Engineer: The target is a bacterial DUF503 domain-containing protein: MKCCLGLLTVELHFGESRSLKDRRRIMNSVKERIRQRFNVSVAEADFGDVWQRGGLIISGAAVTPAAVEQCFRSLLSFLEEDPRILVISPQIRYYE
The starting binder is a nanobody, numbered sequentially along its chain: QVQLQESGGGLVQAGGSLRLSCATSTHTLNKYNMAWFRQAPGKEREFVAVLKAVGDAIDYANSVKNRFTISRDNAKNTVYLQMNSLKPEDTAVYYCAARGREIKISPDGNSFNWGQGTQVTVSS

Backbone model:
């Protein structure tokens, strides 16, 4: 059986954030919107005390690396349309 | 690939001002997320400012907010960074960066097209 697991990591910049509370609110909204639209697992990466920065760890499964990439491309396009955030350094790793 | 060339860097005393320019090869500048990053010696490149294609949203790093202003002139295909109240901590190579609304994916995480950079030095 062919299968592929993808890991997408992104750093985010939060332009509207003026506090860690604001970053938390926006990040929770972003995670919820991803879960509503994409069949992926989403976790936050730890970025310490910098409230303008955050990270997402995203995993998805499909039959091929190309199918995983297609899903992650759609997800990144969805994030890019959000004016509250800037996607920085999106990286993908594949596990087959 | 959009090509970028920064200019306007130089030596300035603390409290002074500089205006950086980023000439671009595109006639559709408003379709790009345009950003400035900077890199001080021995440090990682860090975010400074962005003008997003979506909604023309503008954001700044906290360290430069209210001192720096990003703008664009679509007729001249040029992005600007107006830097006021400069501090020695602002000393760095400043890079212009551009990304279309669809993010390219790569193993190294590089999703922007970059200029060559322009040096800004702020003396005390």
């Amino acid at each position: 059986m062919k299968c592929c697991l993808g890991l997408l990591t992104v750093e985010l910049h939060f332009g509207e954030s003026r506090s860690l509370k604001d970053r938390r609110r926006i990040m929770n909204s972003v995670k919820e919107r991803i879960r509503q639209r994409f069949n992926v697992s989403v976790a936050e990466a730890d970025f310490g005390d910098v409230w303008q920065r955050g990270g997402l760890i995203i995993s998805g499964a499909a039959v091929t690396p190309a199918a995983v990439e297609q899903c992650f491309r759609s997800l990144l396009s969805f994030l890019e349309e959000d004016p509250r955030i800037l996607v920085i350094s999106p990286q993908i790793r594949y596990y087959e | 690939q959009v090509q970028l060339q920064e200019s306007g860097g130089g030596l300035v005393q603390a409290g002074g001002s500089l205006r950086l320019s980023c000439a671009t090869s595109t006639h559709t500048l408003n379709k790009y997320n345009m950003a400035w990053f900077r890199q001080a010696p021995g440090k990682e490149r860090e975010f400074v400012a962005v003008l997003k294609a979506v909604g023309d949203a503008i954001d700044y790093a906290n360290s430069v907010k209210n001192r720096f202003t990003i703008s664009r002139d679509n007729a001249k295909n040029t992005v600007y960074l107006q830097m006021n109240s400069l501090k020695p901590e602002d000393t760095a190579v400043y890079y212009c960066a551009a990304r279309g609304r669809e993010i390219k994916i790569s193993p190294d995480g590089n999703s922007f097209n970059w200029g060559q950079g322009t040096q800004v030095t702020v003396s005390s």

Analyst: Every structure and binding outcome here is computed, not measured.

Engineer: What is the expected binding outcome of p.Ala57Thr + p.Ile105Leu?

Analyst: Probably improved binding, so both edits enter the parent sequence. In CDR3, Leu105 keeps isoleucine's packing against target Phe72, Leu76 and Ile92 while trading Arg73 for Pro90, and binder Ser106 gains a backbone hydrogen bond with target Ile92. Position 57 in CDR2 only grazes target Pro83, before and after. That points toward Leu105, though neither edit is isolated.

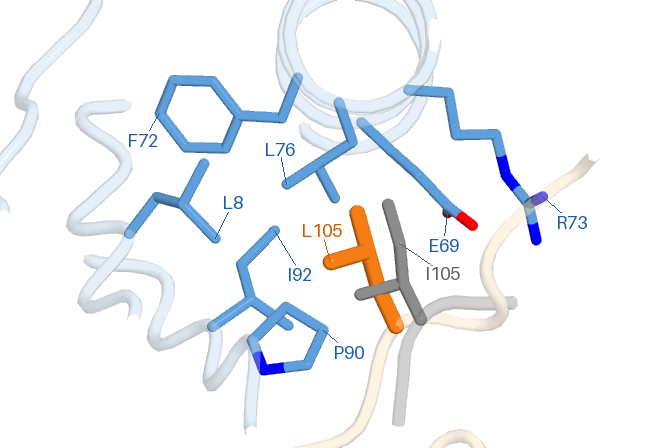
Binder edit p.Ile105Leu among target Phe72, Leu76, Pro90 and Ile92, with the old side chain gray, the new one orange and target residues blue. Here and below, any dashes link polar atoms that lie close in one sampled model; only those that persist from model to model count as bonds in the text.

Engineer: Would you expect p.Phe112Pro to destabilise the binder–target complex?

Analyst: Yes, it is likely severely destabilised, with no reliable binding pose. Phe112 in CDR3 only brushes target Val87 and Ile88, so direct contacts explain little. Proline removes the aromatic ring and restricts the backbone, which may distort the loop.

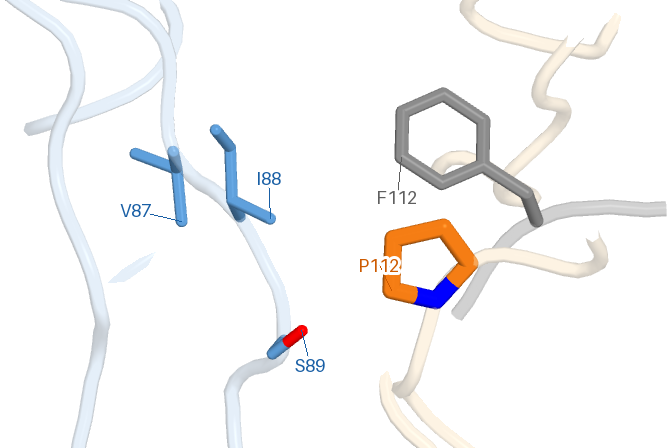
Binder edit p.Phe112Pro beside target Val87, Ile88 and Ser89.

Engineer: Is binding gained or reduced with p.Lys104Arg?

Analyst: Neither; predicted binding is about unchanged, and lysine stays. This CDR3 residue hardly reaches target Pro90, and arginine, also positive, finds no consistent partner. Binder Ile103 loses contact with target Val87 at no evident cost.

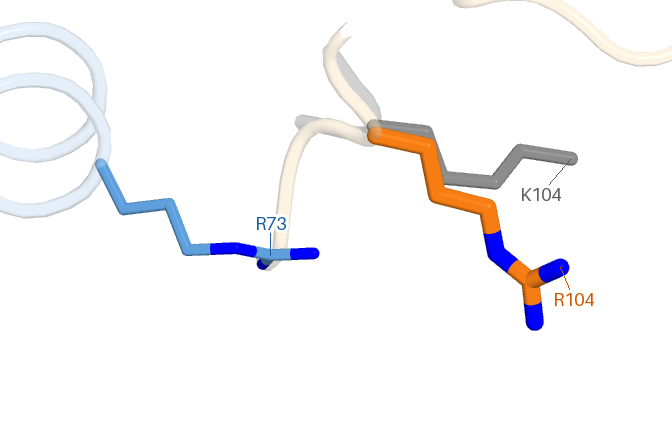
Binder edit p.Lys104Arg with target Arg73.

Engineer: Does p.Lys52Tyr render the binder less effective at binding the target?

Analyst: Yes, far less effective in the prediction, which finds no dependable pose. Lys52 in CDR2 hydrogen-bonds to the backbone of target Glu80, Asp82 and Ile85, just past the end of a helix. Lysine's charged tip can serve several carbonyl oxygens at once, which a bulky, neutral tyrosine presumably cannot.

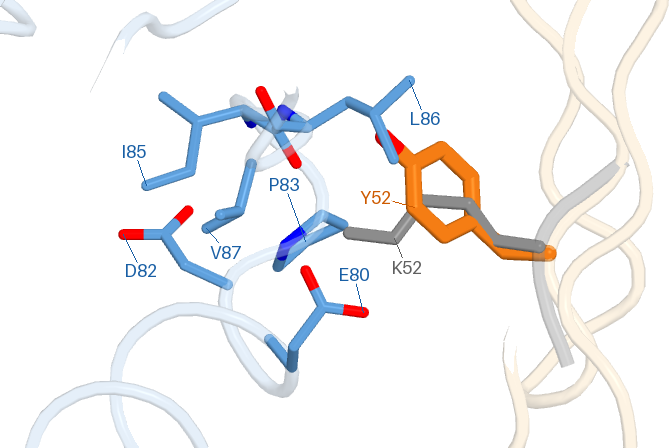
Binder edit p.Lys52Tyr, overlaid on the parent's pose, near target Glu80, Asp82 and Ile85.

Engineer: Will p.Phe112Leu let the binder engage the target more strongly?

Analyst: No, much less strongly by prediction, and again no trustworthy pose emerges. Leucine is hydrophobic and lacks proline's backbone restriction, yet fares as poorly. I infer that the phenylalanine ring itself matters, perhaps by supporting CDR3.

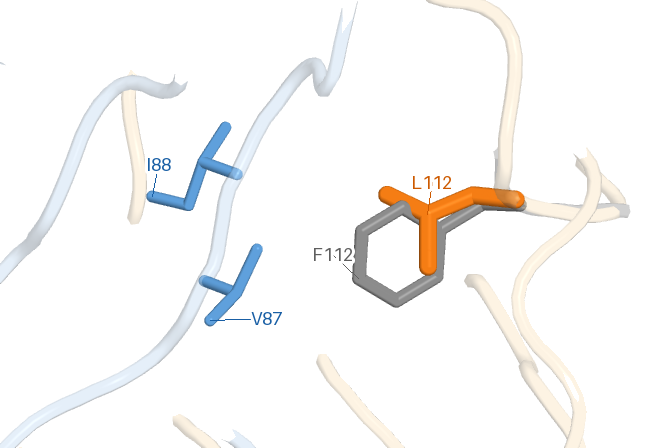
Binder edit p.Phe112Leu beside target Val87 and Ile88.

Engineer: What should we expect from p.Leu105Met?

Analyst: Probably improved binding, and the parent sequence takes Met105. It keeps target Phe72, Leu76 and Ile92, gives up Pro90, and adds Leu8, Glu69 and Arg73. The longer, unbranched side chain seems to fit further between the target's helix and strands. Binder Ser106 gains a backbone hydrogen bond with target Pro90, while binder Asp108 loses one to target Gln91.

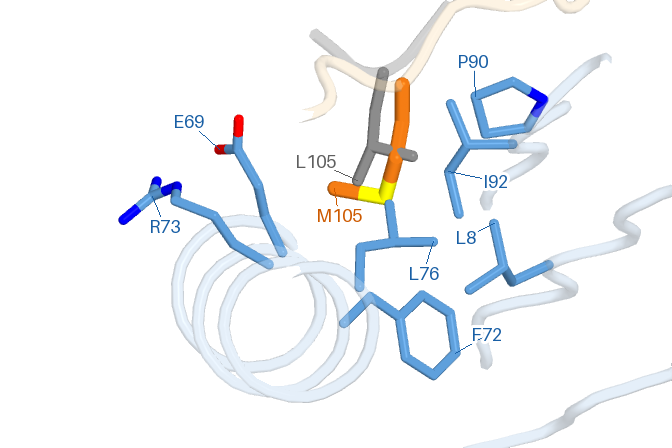
Binder edit p.Leu105Met among target Leu8, Glu69, Phe72, Arg73, Leu76 and Ile92.

Engineer: Would p.Ser106Asp destabilise the complex?

Analyst: Yes, it is likely greatly destabilised. Ser106 pairs backbone to backbone with target Pro90 and Ile92, along a strand edge, whereas aspartate only skims that stretch. Binder Met105 also loses target Leu8, and binder Asp108 regaining its bond to target Gln91 does not compensate. The new side chain may shift the loop out of alignment.

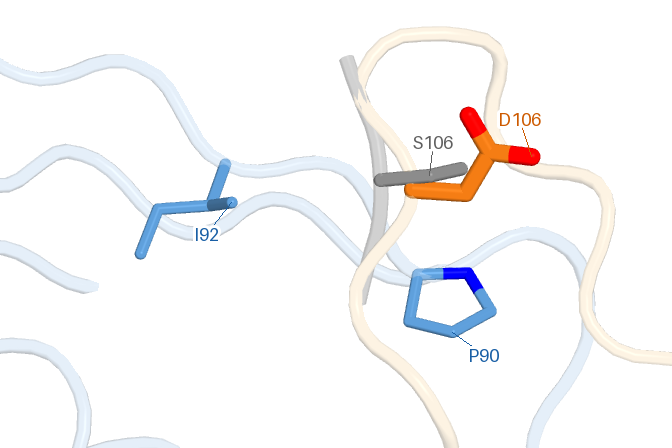
Binder edit p.Ser106Asp beside target Pro90 and Ile92.

Engineer: Is binding gained or reduced with p.Val54Arg + p.Ile103Val?

Analyst: Neither, as modelled, so the parent sequence stands. In CDR2, Arg54 loosens valine's contact with target Glu81 and forms no salt bridge, despite the opposite charges. In CDR3, the shorter Val103 keeps target Glu80 and Pro90 but loses Leu76 and Val87. Binder Lys52 and Met105 pick up target Leu86 and Pro90, respectively. The edits could each be neutral or could offset one another.

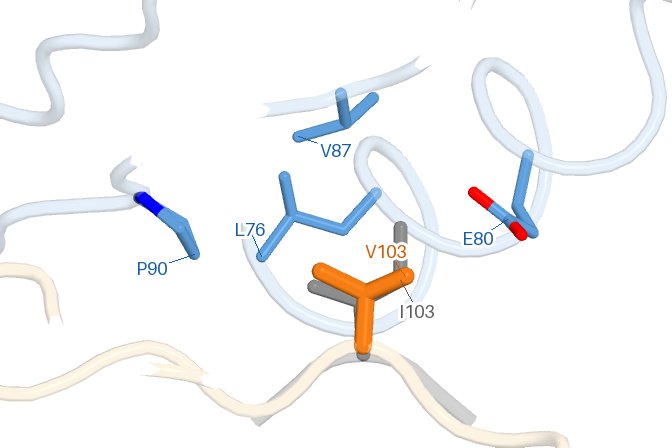
Binder edit p.Ile103Val near target Leu76, Glu80, Val87 and Pro90.

Engineer: Does p.Arg99Gln make the binder less effective?

Analyst: No, it is predicted to be more effective, and Gln99 joins the parent sequence. This CDR3 position gives up a salt bridge with target Glu80 but keeps its hydrogen bond to the target Val87 backbone. Binder Arg101 now packs against and bridges to Glu80, and binder Asn33 gains target Leu86. The smaller, neutral glutamine may let its neighbours settle better.

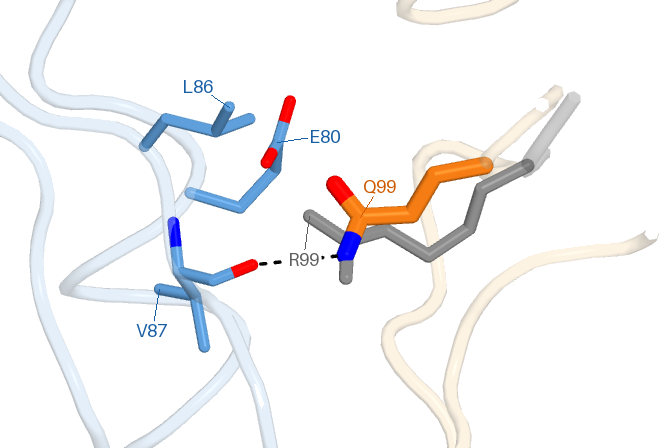
Binder edit p.Arg99Gln near target Glu80, Leu86 and Val87.

Engineer: Will p.Asp59Leu strengthen engagement of the target?

Analyst: No, expected binding is about as strong, so aspartate stays. Asp59 in CDR2 rests on target Gly15 and hydrogen-bonds to the Glu16 backbone. Leucine exchanges that bond for packing on target Ile85. Elsewhere, binder Thr57, Asn62 and Phe112 gain contacts while binder Arg101 lets go of target Glu80, so gains and losses may cancel.

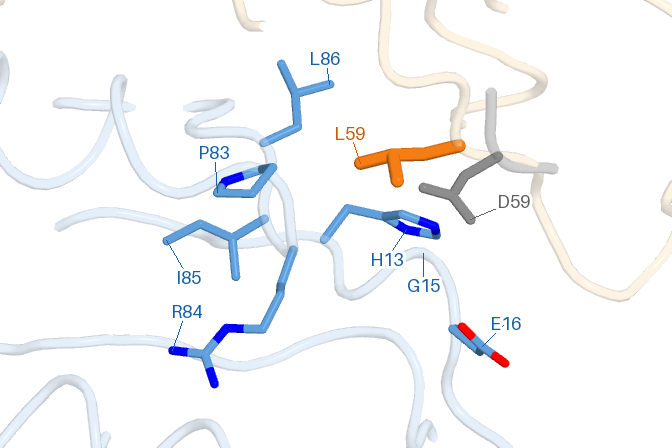
Binder edit p.Asp59Leu near target Gly15, Glu16 and Ile85.

Engineer: What is the expected outcome of p.Gln99Trp?

Analyst: Probably much diminished binding, with no convincing pose. Arginine and glutamine are both flexible and both hydrogen-bond to the target Val87 backbone. Tryptophan's broad, rigid rings plausibly crowd the site and cannot reproduce that bond.

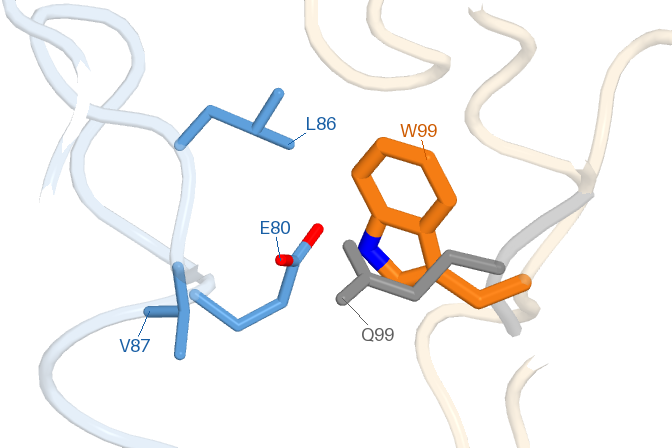
Binder edit p.Gln99Trp, overlaid on the parent's pose, near target Glu80, Leu86 and Val87.

Engineer: Would you expect p.Ser106Phe to destabilise the complex?

Analyst: Yes, it is likely much less stable. Phenylalanine keeps the backbone bond with target Pro90 but loses the one with Ile92. Binder Ile103 also loses target Leu76, and binder Met105 loses target Glu69 and Pro90. As with aspartate, a larger side chain seems to unsettle the neighbouring packing.

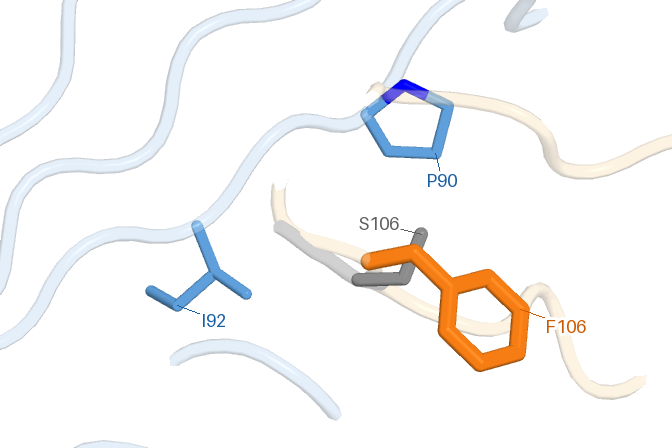
Binder edit p.Ser106Phe beside target Pro90 and Ile92.

Engineer: Does p.Asp59Tyr gain or reduce binding?

Analyst: Neither; the computed result is about level, and the edit is not kept. Tyrosine loses the bond to target Glu16 but hydrogen-bonds to the backbone of target His13 and Leu86 and packs against His13, Phe14 and Gly15. Binder Phe112 also gains target Leu86. This position accepts quite different side chains, and extra contacts bring no evident benefit.

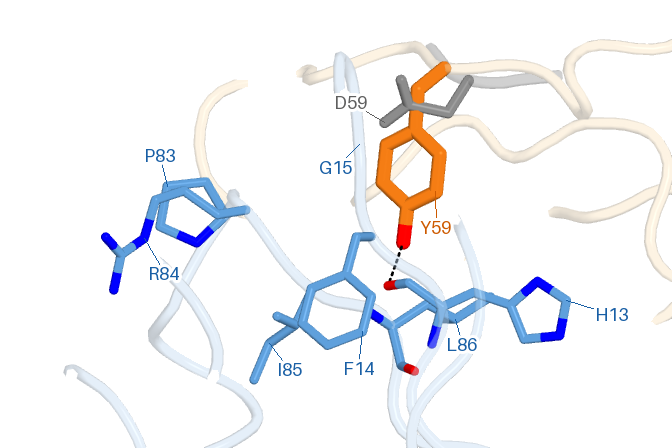
Binder edit p.Asp59Tyr near target His13, Phe14, Gly15 and Leu86.

Engineer: Does p.Ile103Phe render the binder less effective?

Analyst: Yes, it is predicted to be far less effective. The ring keeps target Leu76 and reaches Val87, but loses Glu80 and Pro90. Binder Arg101 parts from target Glu80, binder Met105 loses target Leu8, and binder Asp59 sits close to the like-charged target Glu16. Since valine is tolerated in a double mutant, excess bulk is a plausible cause.

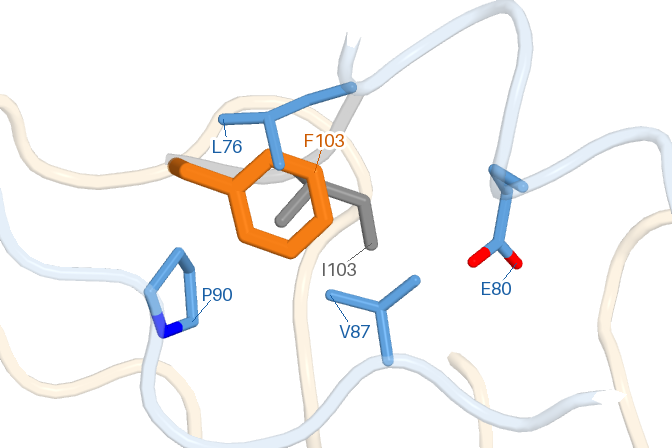
Binder edit p.Ile103Phe near target Leu76, Glu80, Val87 and Pro90.

Engineer: Will p.Ser106Val let the binder engage more strongly?

Analyst: No, far less strongly in the model. Both backbone bonds, with target Pro90 and Ile92, fade to glancing contact. Binder Ile103 loses target Leu76, and binder Met105 loses target Pro90. Even a modest branched side chain appears unable to preserve the local shape that serine allows.

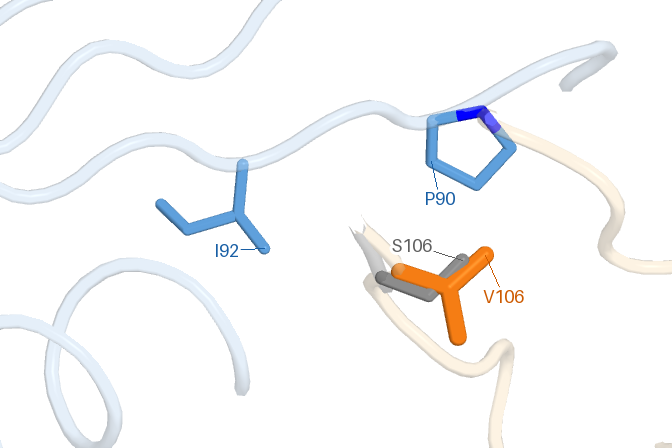
Binder edit p.Ser106Val beside target Pro90 and Ile92.

Engineer: What binding outcome is expected for p.Asp108Val?

Analyst: Probably sharply diminished binding, and no pose can be trusted. In the parent sequence, Asp108 only brushes target Gln91, so the contacts do not explain this. Aspartate often stabilises turns, and a branched, hydrophobic valine may disrupt one in CDR3.

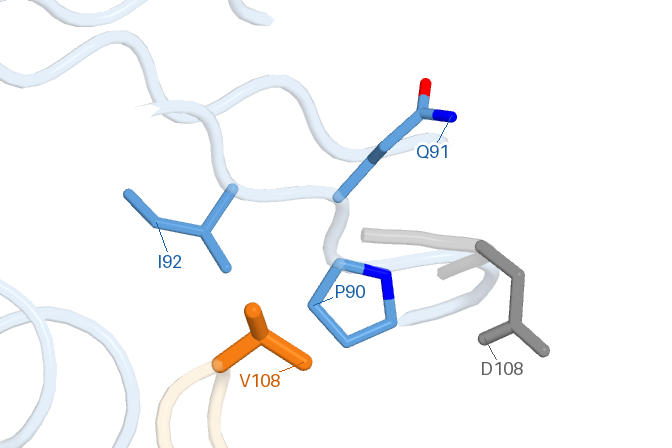
Binder edit p.Asp108Val, overlaid on the parent's pose, near target Pro90, Gln91 and Ile92.

Engineer: Would p.Ser111Tyr destabilise the complex?

Analyst: Yes, it is likely badly destabilised, leaving the pose unresolved. Ser111 in CDR3 lies against target Pro90, and there may be no room there for an aromatic ring.

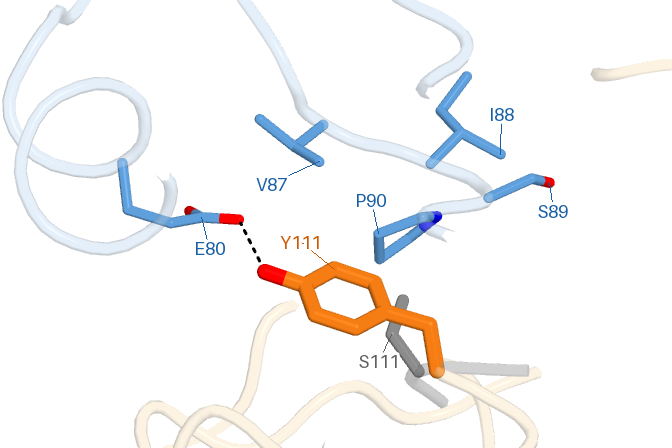
Binder edit p.Ser111Tyr near target Val87, Ile88, Ser89 and Pro90.

Engineer: Is binding gained or reduced with p.Ser106Gly + p.Gly109Gln?

Analyst: Greatly reduced, by prediction. In CDR3, Gln109 packs against and hydrogen-bonds to target Gln91, which glycine only grazed, but Gly106 loses both backbone bonds with target Pro90 and Ile92. Glycine's flexibility may loosen that pairing. This would fit the other mutants at 106, although Gln109 could share the blame.

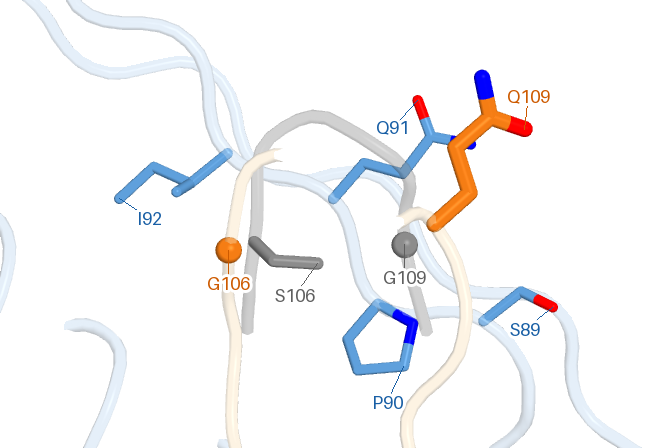
Binder edits p.Ser106Gly + p.Gly109Gln beside target Ser89, Pro90, Gln91 and Ile92.

Engineer: Which design is best overall?

Analyst: The one carrying p.Ala57Thr + p.Arg99Gln + p.Ile105Met. It is predicted to bind far better than the starting design, with a confidently modelled interface. Its sequence is: QVQLQESGGGLVQAGGSLRLSCATSTHTLNKYNMAWFRQAPGKEREFVAVLKAVGDTIDYANSVKNRFTISRDNAKNTVYLQMNSLKPEDTAVYYCAAQGREIKMSPDGNSFNWGQGTQVTVSS

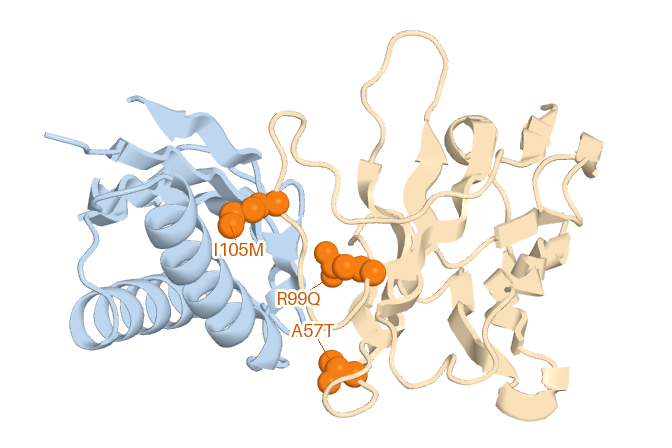
The whole final complex, with the target pale blue, the binder pale orange and side chains that differ from the start as orange spheres.

Engineer: What does this target want from a binder?

Analyst: The predictions favor a CDR3 that fills the hydrophobic patch around target Leu8, Phe72, Leu76 and Ile92 while pairing with the adjacent strand. On the binder, that means a long, flexible methionine at 105, a modest aliphatic residue at 103, and serine at 106 for backbone bonds with target Pro90 and Ile92.

They also favor polar binder residues around target Glu80: Lys52 bonding to the nearby backbone, Gln99 to the Val87 backbone, and Asn33 and Arg101 to Glu80 itself. Binder Phe47 and Val50 cover target Leu86, though no mutant tests them.

Binder positions 59 and 104 tolerate the edits tried, without predicted gain. The predictions argue against aromatic bulk at binder positions 52, 99, 103, 106 and 111, and against replacing Ser106. They also favor keeping binder Asp108 and Phe112, which make little direct contact but may hold the loop in shape.